Side-chain swaps in a minibinder against demethylrebeccamycin-D-glucose O-methyltransferase

A phenylalanine set between two prolines marked the binding site on this bacterial enzyme, demethylrebeccamycin-D-glucose O-methyltransferase. The binder was a helical protein of 65 residues. All structures and outcomes below came from computer prediction, and none from an assay.

Target: MLDLCDAVSYHFLRRCFPGKRQVSNSRGAHLTGYPERLKNIIGDRRWQSLKSQMVVDFGCGHGDGAIHLASEGFTNVAGIDIRECVLDDARQRAVEAGFADRCHFATSLPETRADVVISMDAFEHFADPAGVLQSMSNLLDPGGQVIVSFGPTWYHPRGGHLFAPFPWAHLVFSESALCQWRRDFRDDGAMRFAEVDGGLNQMTIARFERIVEDSPFKVEWMIARPIDAVRWLHHRWTREFLTSIVDCVLVKR

Starting binder: MTKNEKIYYKLLNFFKYMQKLMKFYADDPDDEEIKQFKFNPEEFKEFFKELKEKGLVGILVHKFL

Predicted complex (target, then binder):
Amino acid sequence: MLDLCDAVSYHFLRRCFPGKRQVSNSRGAHLTGYPERLKNIIGDRRWQSLKSQMVVDFGCGHGDGAIHLASEGFTNVAGIDIRECVLDDARQRAVEAGFADRCHFATSLPETRADVVISMDAFEHFADPAGVLQSMSNLLDPGGQVIVSFGPTWYHPRGGHLFAPFPWAHLVFSESALCQWRRDFRDDGAMRFAEVDGGLNQMTIARFERIVEDSPFKVEWMIARPIDAVRWLHHRWTREFLTSIVDCVLVKR
Amino acid sequence: MTKNEKIYYKLLNFFKYMQKLMKFYADDPDDEEIKQFKFNPEEFKEFFKELKEKGLVGILVHKFL
């Protein structure tokens, strides 16, 4: 099944970088920056005006972001994700937090139901990013906005997410070896990066730009935000490796 | 120091240093994704020792037979 190089890589990874079963508490990671990042992207005035509008969190996962918006006073938040099991968890968490009347979770929504769509920390995980943009477009009227923030992208030191126990490990080891190693501590049975729970689409900044170019949206603005520690090295030739987050506002034509 | 001992310490220090750098590449140092993998230097020592003594194929024999 694995060749010799992959077998040795797997053996090394499982011994020297053992993964913890259910080690990721994605709730904690998502909670620490979501409202501030969104507010910084759109500004205080737009932030306040959104609280009474129909806001769709596309790629909501377990609902951390949507529930946080509700706790900040947002009255109409809908979370969309294709994975019903994470939506069940999100609904339960919204009830436990006291926001079930403000946060609703579904795999889809009717056309033109959204005033604004947000996609926070999700775009690098979509199996069909172009199809997702089409789905977002269907939720909006012309002139409607999508607020996007995602990262790290594939060539970032952590672009492999759970496949990168050290910087660029996901570029050093084969997909086969990394997936075999991941199966020691995750139960989704993934044989490919795209098969992990939530997905991993190996998104790059250039690929994102091309996908948006071919979409029903135009870019109002886009910022590739540098890794703070090395911001002086960040420019157009290094952005694929040294960008921590891509922030973007899209407008439906 | 022998050639193999020099290589071992360079690789050991590389992995320790690279894992510490994960925090600098994350704008949030409390990111749980960063914390879930911890380099095991004792297992690295044993892996390198076994590699030296048994070779690439020898390491795998116990795991696949």

That phenylalanine, target F166, lay in a loop against the binder's first helix, while the binder's third and fourth helices met the target's N-terminal helix. Each mutant was made from the parent sequence, meaning the best design up to that point, and compared with it.

1. E43→R was expected to reduce affinity. In the binder's third helix, E43 had formed a salt bridge with target R15. Arginine still lay against R15 but put one positive charge beside another, the likely cause. Binder E46 picked up a bridge to R15, apparently without making up the loss.

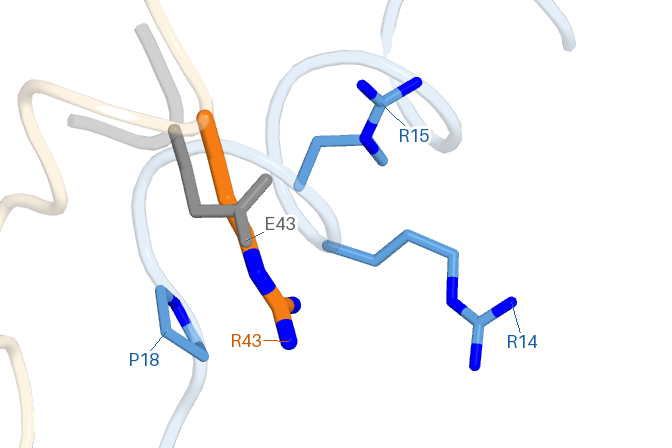
E43→R near target R14, R15 and P18, with the old side chain in gray, the new one in orange and target residues in blue. Only one of the repeated predictions is pictured each time, with dashes for its possible hydrogen bonds; only those that persist from model to model count as bonds in the text.

2. Y25→W + F44→L scored below the parent sequence. In the first helix, tryptophan kept the tyrosine's contacts with target P157, P167 and I227 and added W168. In the third, leucine still met target F12 and C16, though binder F39 lost C16. Giving up an aromatic ring beside F12 may have hurt, but neither swap was tested alone.

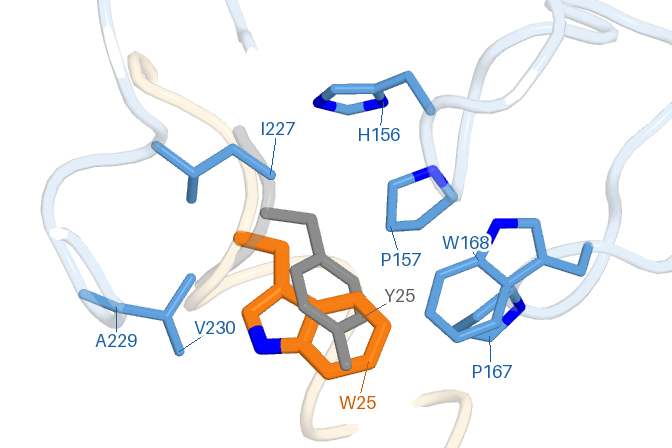
Y25→W among target P157, P167, W168 and I227.

3. M18→P + L56→G was expected to reduce affinity sharply. Binder M18 had rested on target F166 and P167, and L56 on target V8. The mutant could not be placed reliably on the target. Proline interrupts a helix's backbone hydrogen bonds and glycine loosens helices, so the first and fourth helices may have suffered along with their hydrophobic contacts.

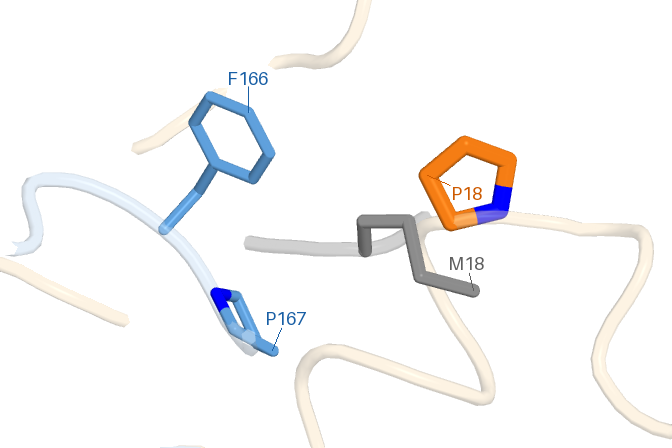
M18→P beside target F166 and P167.

4. F15→V + D28→L scored far below the parent sequence and yielded no dependable binding pose. From the first helix, binder F15 had joined an aromatic cluster of target F12, F17 and F166, whereas loop residue D28 only grazed target A29 and T32. Valine, short and a poor helix former, was the likelier culprit.

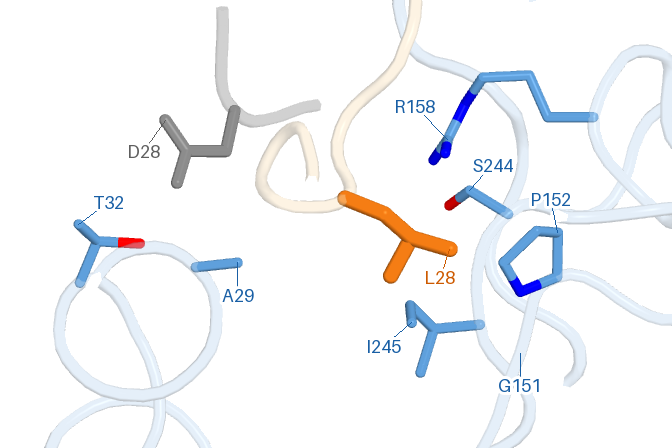
D28→L near target A29, T32, R158 and S244, with the mutant overlaid on the parent's pose.

5. Affinity was expected to fall with Q19→Y + E43→Q. Binder Q19, in the first helix, had only brushed the target, and tyrosine found no lasting partner. Q43 hydrogen-bonded to target R15 in place of the salt bridge, and binder D31 lost its bridge to target R158. A neutral amide probably suited R15 less well than an acid.

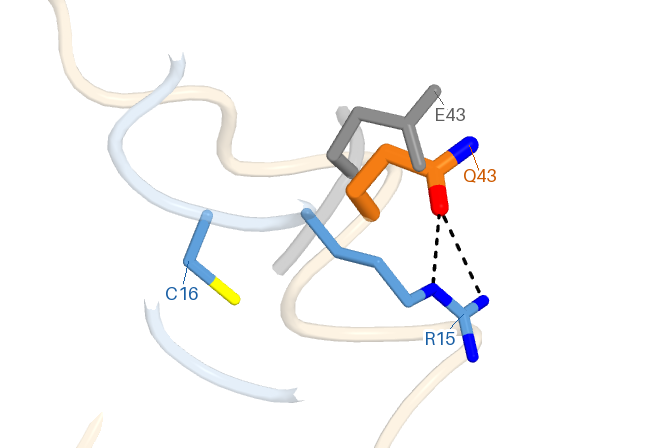
E43→Q next to target R15 and C16.

6. M22→Y + Y25→L + F48→Y was expected to enhance affinity. In the first helix, Y22 kept the methionine's contacts with target R158, A164, F166 and P167, added P165 and hydrogen-bonded to the A164 backbone. L25 retained target P157 and I227 and traded P167 for V230, while binder L21 took up P167. Third-helix position 48 had no persistent contact with either side chain. Y22, pairing a broad ring with a polar tip, offered the most plausible explanation, though it was not isolated. All three swaps were carried forward.

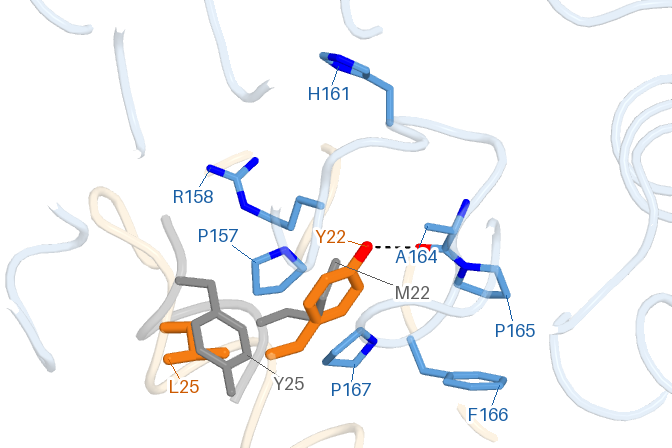
M22→Y + Y25→L along target P157, R158 and A164 through P167.

7. Q36→N + F39→I + E43→K scored well below the new parent sequence. In the second helix, the shorter N36 met target K20 instead of L162. Loop residue I39 preserved the contacts with target C16 and F17, but K43 forfeited the bridge to target R15 and hardly reached it. Binder E33 also switched its bridge from target R158 to R186. The charge reversal echoed the first mutant, although any of the swaps could have contributed.

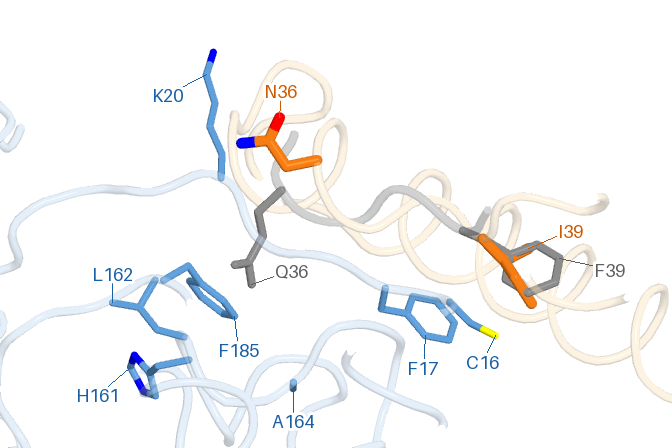
Q36→N + F39→I near target C16, F17, K20 and L162.

8. Q19→E + L25→I scored above the parent sequence. Binder position 19 made no regular contact before or after, and I25 kept target P157 while letting go of I227 and V230. Farther away, binder L51 reached target V8, and L56 moved from V8 to L4. These contacts did not clearly explain the gain. Both swaps were kept.

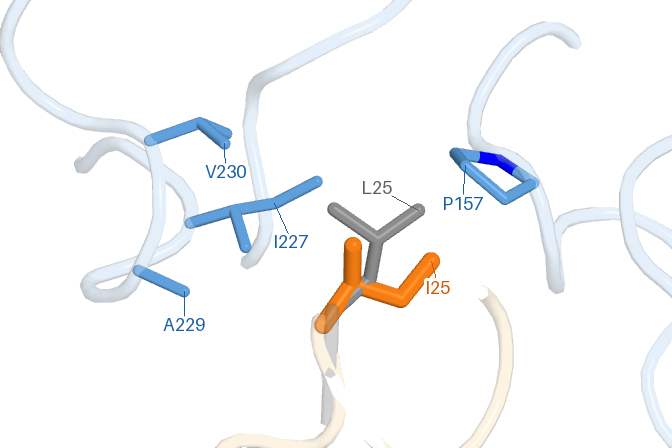
L25→I near target P157, I227, A229 and V230.

9. A large drop in affinity was expected for F44→I + F64→L. I44 still touched target F12 and C16. At the end of the fourth helix, F64 had lain against target F166, V172 and F173; leucine held F173 and gained F12 but lost the other two. Binder F37 and F39 also shed contacts. Smaller aliphatic side chains probably filled this aromatic surface less well than the rings had.

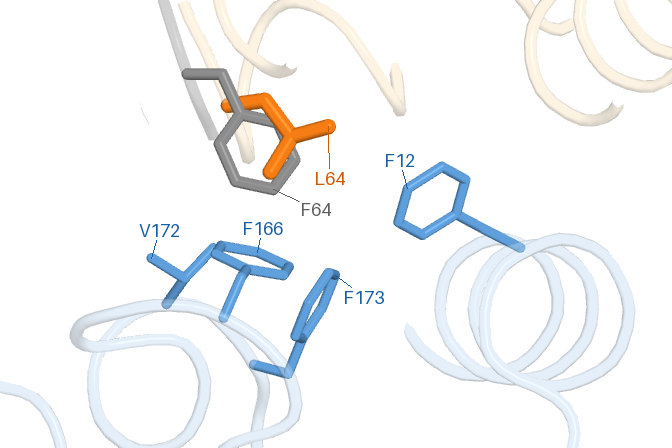
F64→L among target F12, F166, V172 and F173.

10. I25→M + F39→A + F47→S scored far below the parent sequence, with no trustworthy pose. Binder I25 had touched target P157, F39 had covered target C16 and F17, and third-helix F47 had lain against target H11 and F12. Stripping two rings from the target's N-terminal region seemed a likelier cause than the mild change at 25.

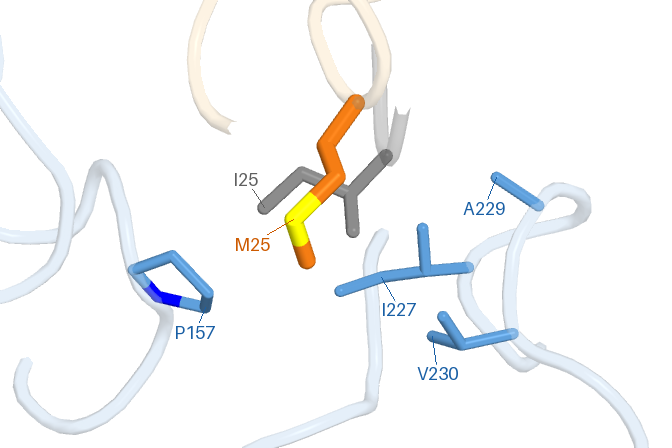
I25→M near target P157, I227, A229 and V230.

11. A26→S left predicted affinity essentially unchanged. Neither side chain engaged the target from this loop just past the binder's first helix, so the added hydroxyl had no evident partner there. The parent sequence kept its alanine.

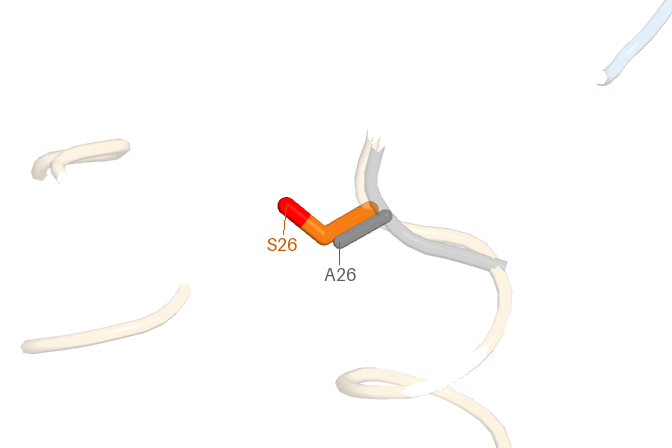
A26→S, with no target residue close enough to be drawn.

12. L21→A was expected to reduce affinity. The leucine had reached from the first helix to target P167, and alanine fell short of it. With no other swap present, the result suggested that even this modest hydrophobic contact was useful.

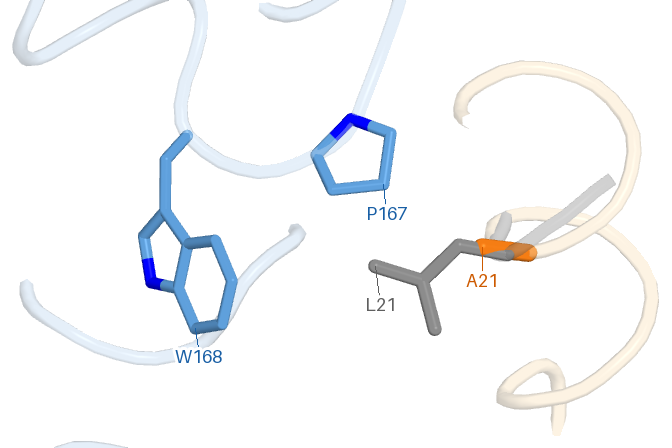
L21→A beside target P167 and W168.

13. Y22→F + F47→W scored far below the parent sequence. F22 kept the ring contacts with target R158 and P165 through P167, but had no hydroxyl for the A164 backbone. W47 retained target H11 and F12, hydrogen-bonded to H11 and spread onto R15 and C16, while binder L51, L56 and I59 lost contacts with target V8 or L4. The missing hydroxyl, a bulky indole displacing its neighbors, or both could have been responsible.

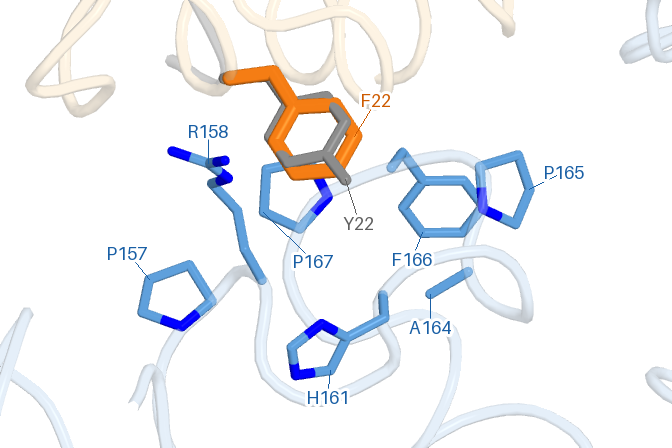
Y22→F near target R158 and A164 through P167.

14. K23→Y was expected to enhance affinity. Neither lysine nor tyrosine at this first-helix position held a contact with the target, and the only addition was binder Q36 meeting target L162. Any benefit was presumably indirect, since the contacts gave no clear reason. Y23 entered the parent sequence.

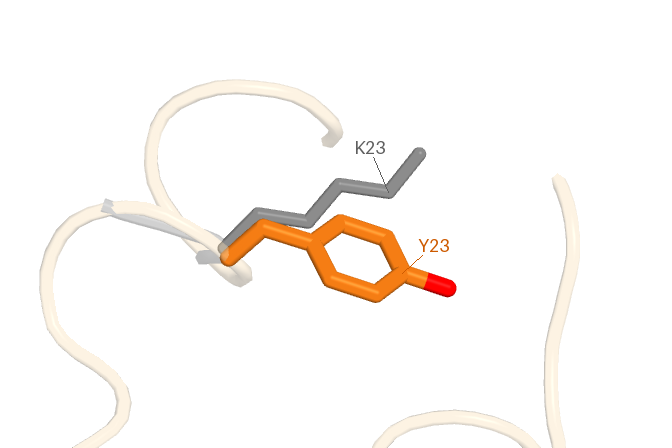
K23→Y, with no target residue within drawing range.

15. With L21→M + I25→T + F39→Q, affinity was expected to fall steeply, and no convincing complex emerged. The original side chains had covered target P167, P157 and the C16–F17 pair, respectively. Threonine and glutamine brought polar groups to nonpolar patches, which may have been the problem, but the individual effects could not be separated.

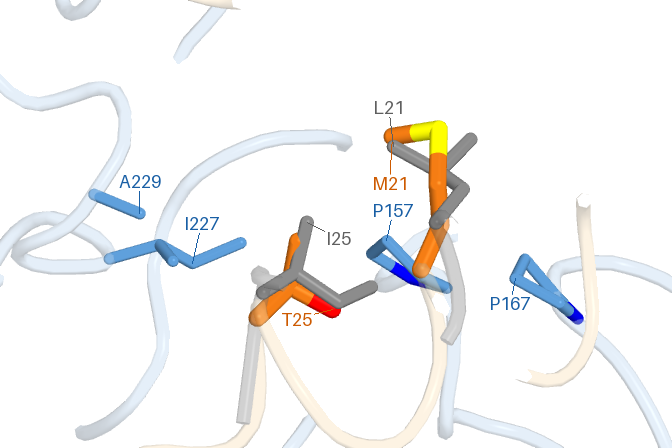
I25→T + L21→M near target P157, P167, I227 and A229.

16. Q36→W was expected to reduce affinity greatly. Glutamine had rested against target L162 and hydrogen-bonded to target R186. Tryptophan touched both, plus target Q22, but made no such bond. The backbone hydrogen bond from binder K35 to target K20 disappeared, as did contacts of binder L51 and L56. The large ring probably fitted poorly at this polar edge and shifted the binder.

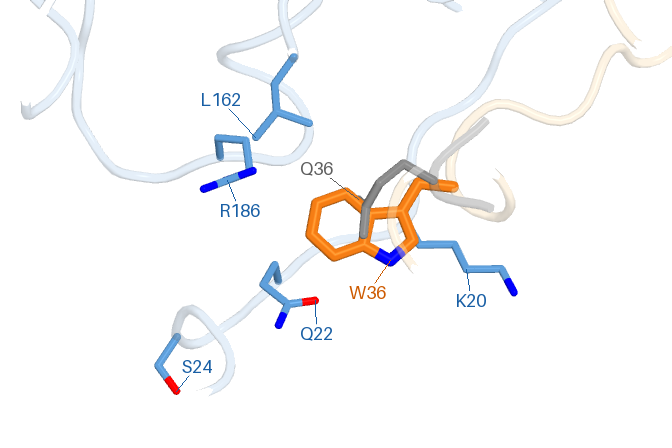
Q36→W among target K20, Q22, L162 and R186.

17. Q36→G + K38→Q scored below the parent sequence. Glycine gave up target L162 and R186, merely skimming P18 through K20, and the bond from binder K35 to target K20 was again lost. Loop position 38 stayed at the fringe of target C16 through P18 with either side chain, which pointed to position 36 as the likelier cause.

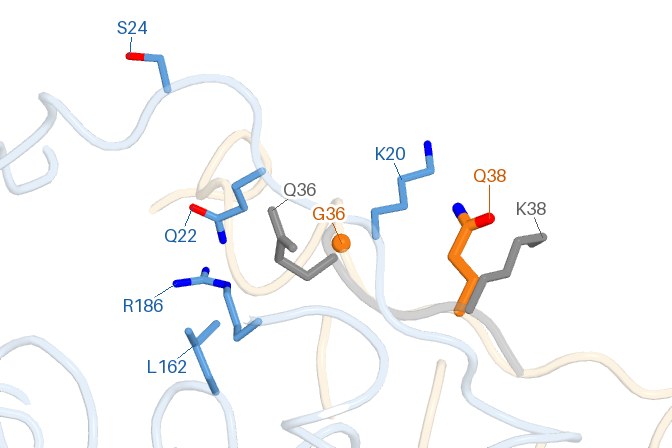
Q36→G + K38→Q near target K20, Q22, L162 and R186.

18. F37→I + E43→M scored far below the parent sequence. From the loop after the second helix, F37 had nestled among target G19, L162, P165, W181 and F185. Isoleucine kept P165 and W181 and gained F17, but lost the rest. M43 lay against target R15 without a salt bridge, and binder E46 again supplied one. An underfilled pocket and the lost charge were both plausible causes.

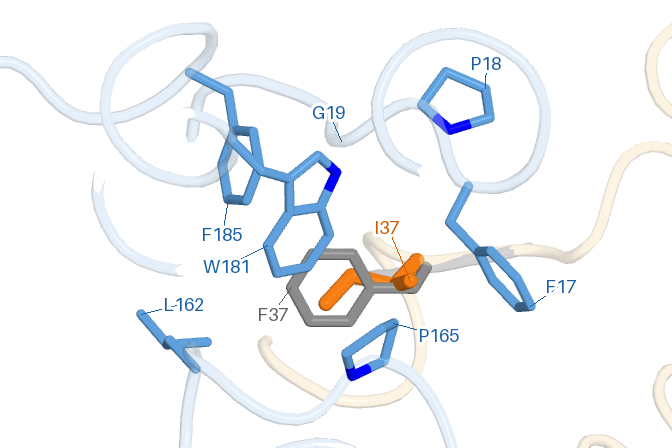
F37→I among target F17, G19, L162, P165, W181 and F185.

The best design overall was mutant 14, which scored far above the starting binder and had a confidently predicted interface. Relative to the start it carried Q19→E + M22→Y + K23→Y + Y25→I + F48→Y.

Final binder: MTKNEKIYYKLLNFFKYMEKLYYFIADDPDDEEIKQFKFNPEEFKEFYKELKEKGLVGILVHKFL

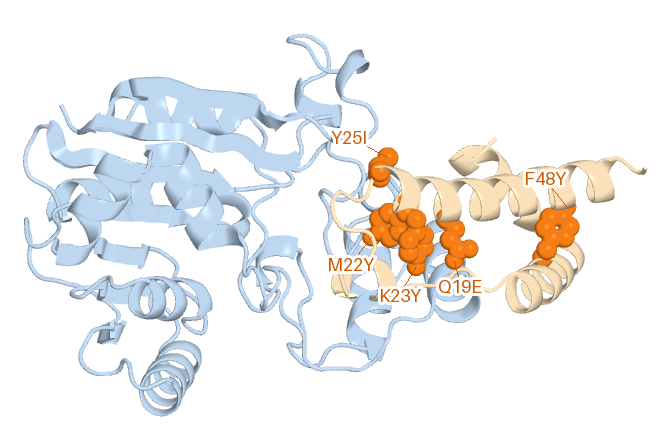
The final complex, with the target in pale blue, the binder in pale orange and side chains that differ from the start as orange spheres.

Against this target, the predictions favored broad aromatic coverage. Binder F15 and F64 served the cluster around target F166, F37 filled the pocket by target W181 and F185, and F39, F44 and F47 covered target H11, F12, C16 and F17. Evidence for these rings came from combined swaps, so their separate worth remained uncertain. Along the target's proline-rich loop, the preferred set was hydrophobic M18, L21 and I25, with a tyrosine at binder position 22 bonding to the target's A164 backbone.

At the polar edges, the predictions favored an acid at binder position 43 facing target R15 and a glutamine at 36 reaching target R186; binder D31 and E33 paired with target R158 in the final model. They argued against a positive or neutral residue at 43, tryptophan at 36, alanine at 21, shrinking the interface rings and putting proline or glycine into the helices.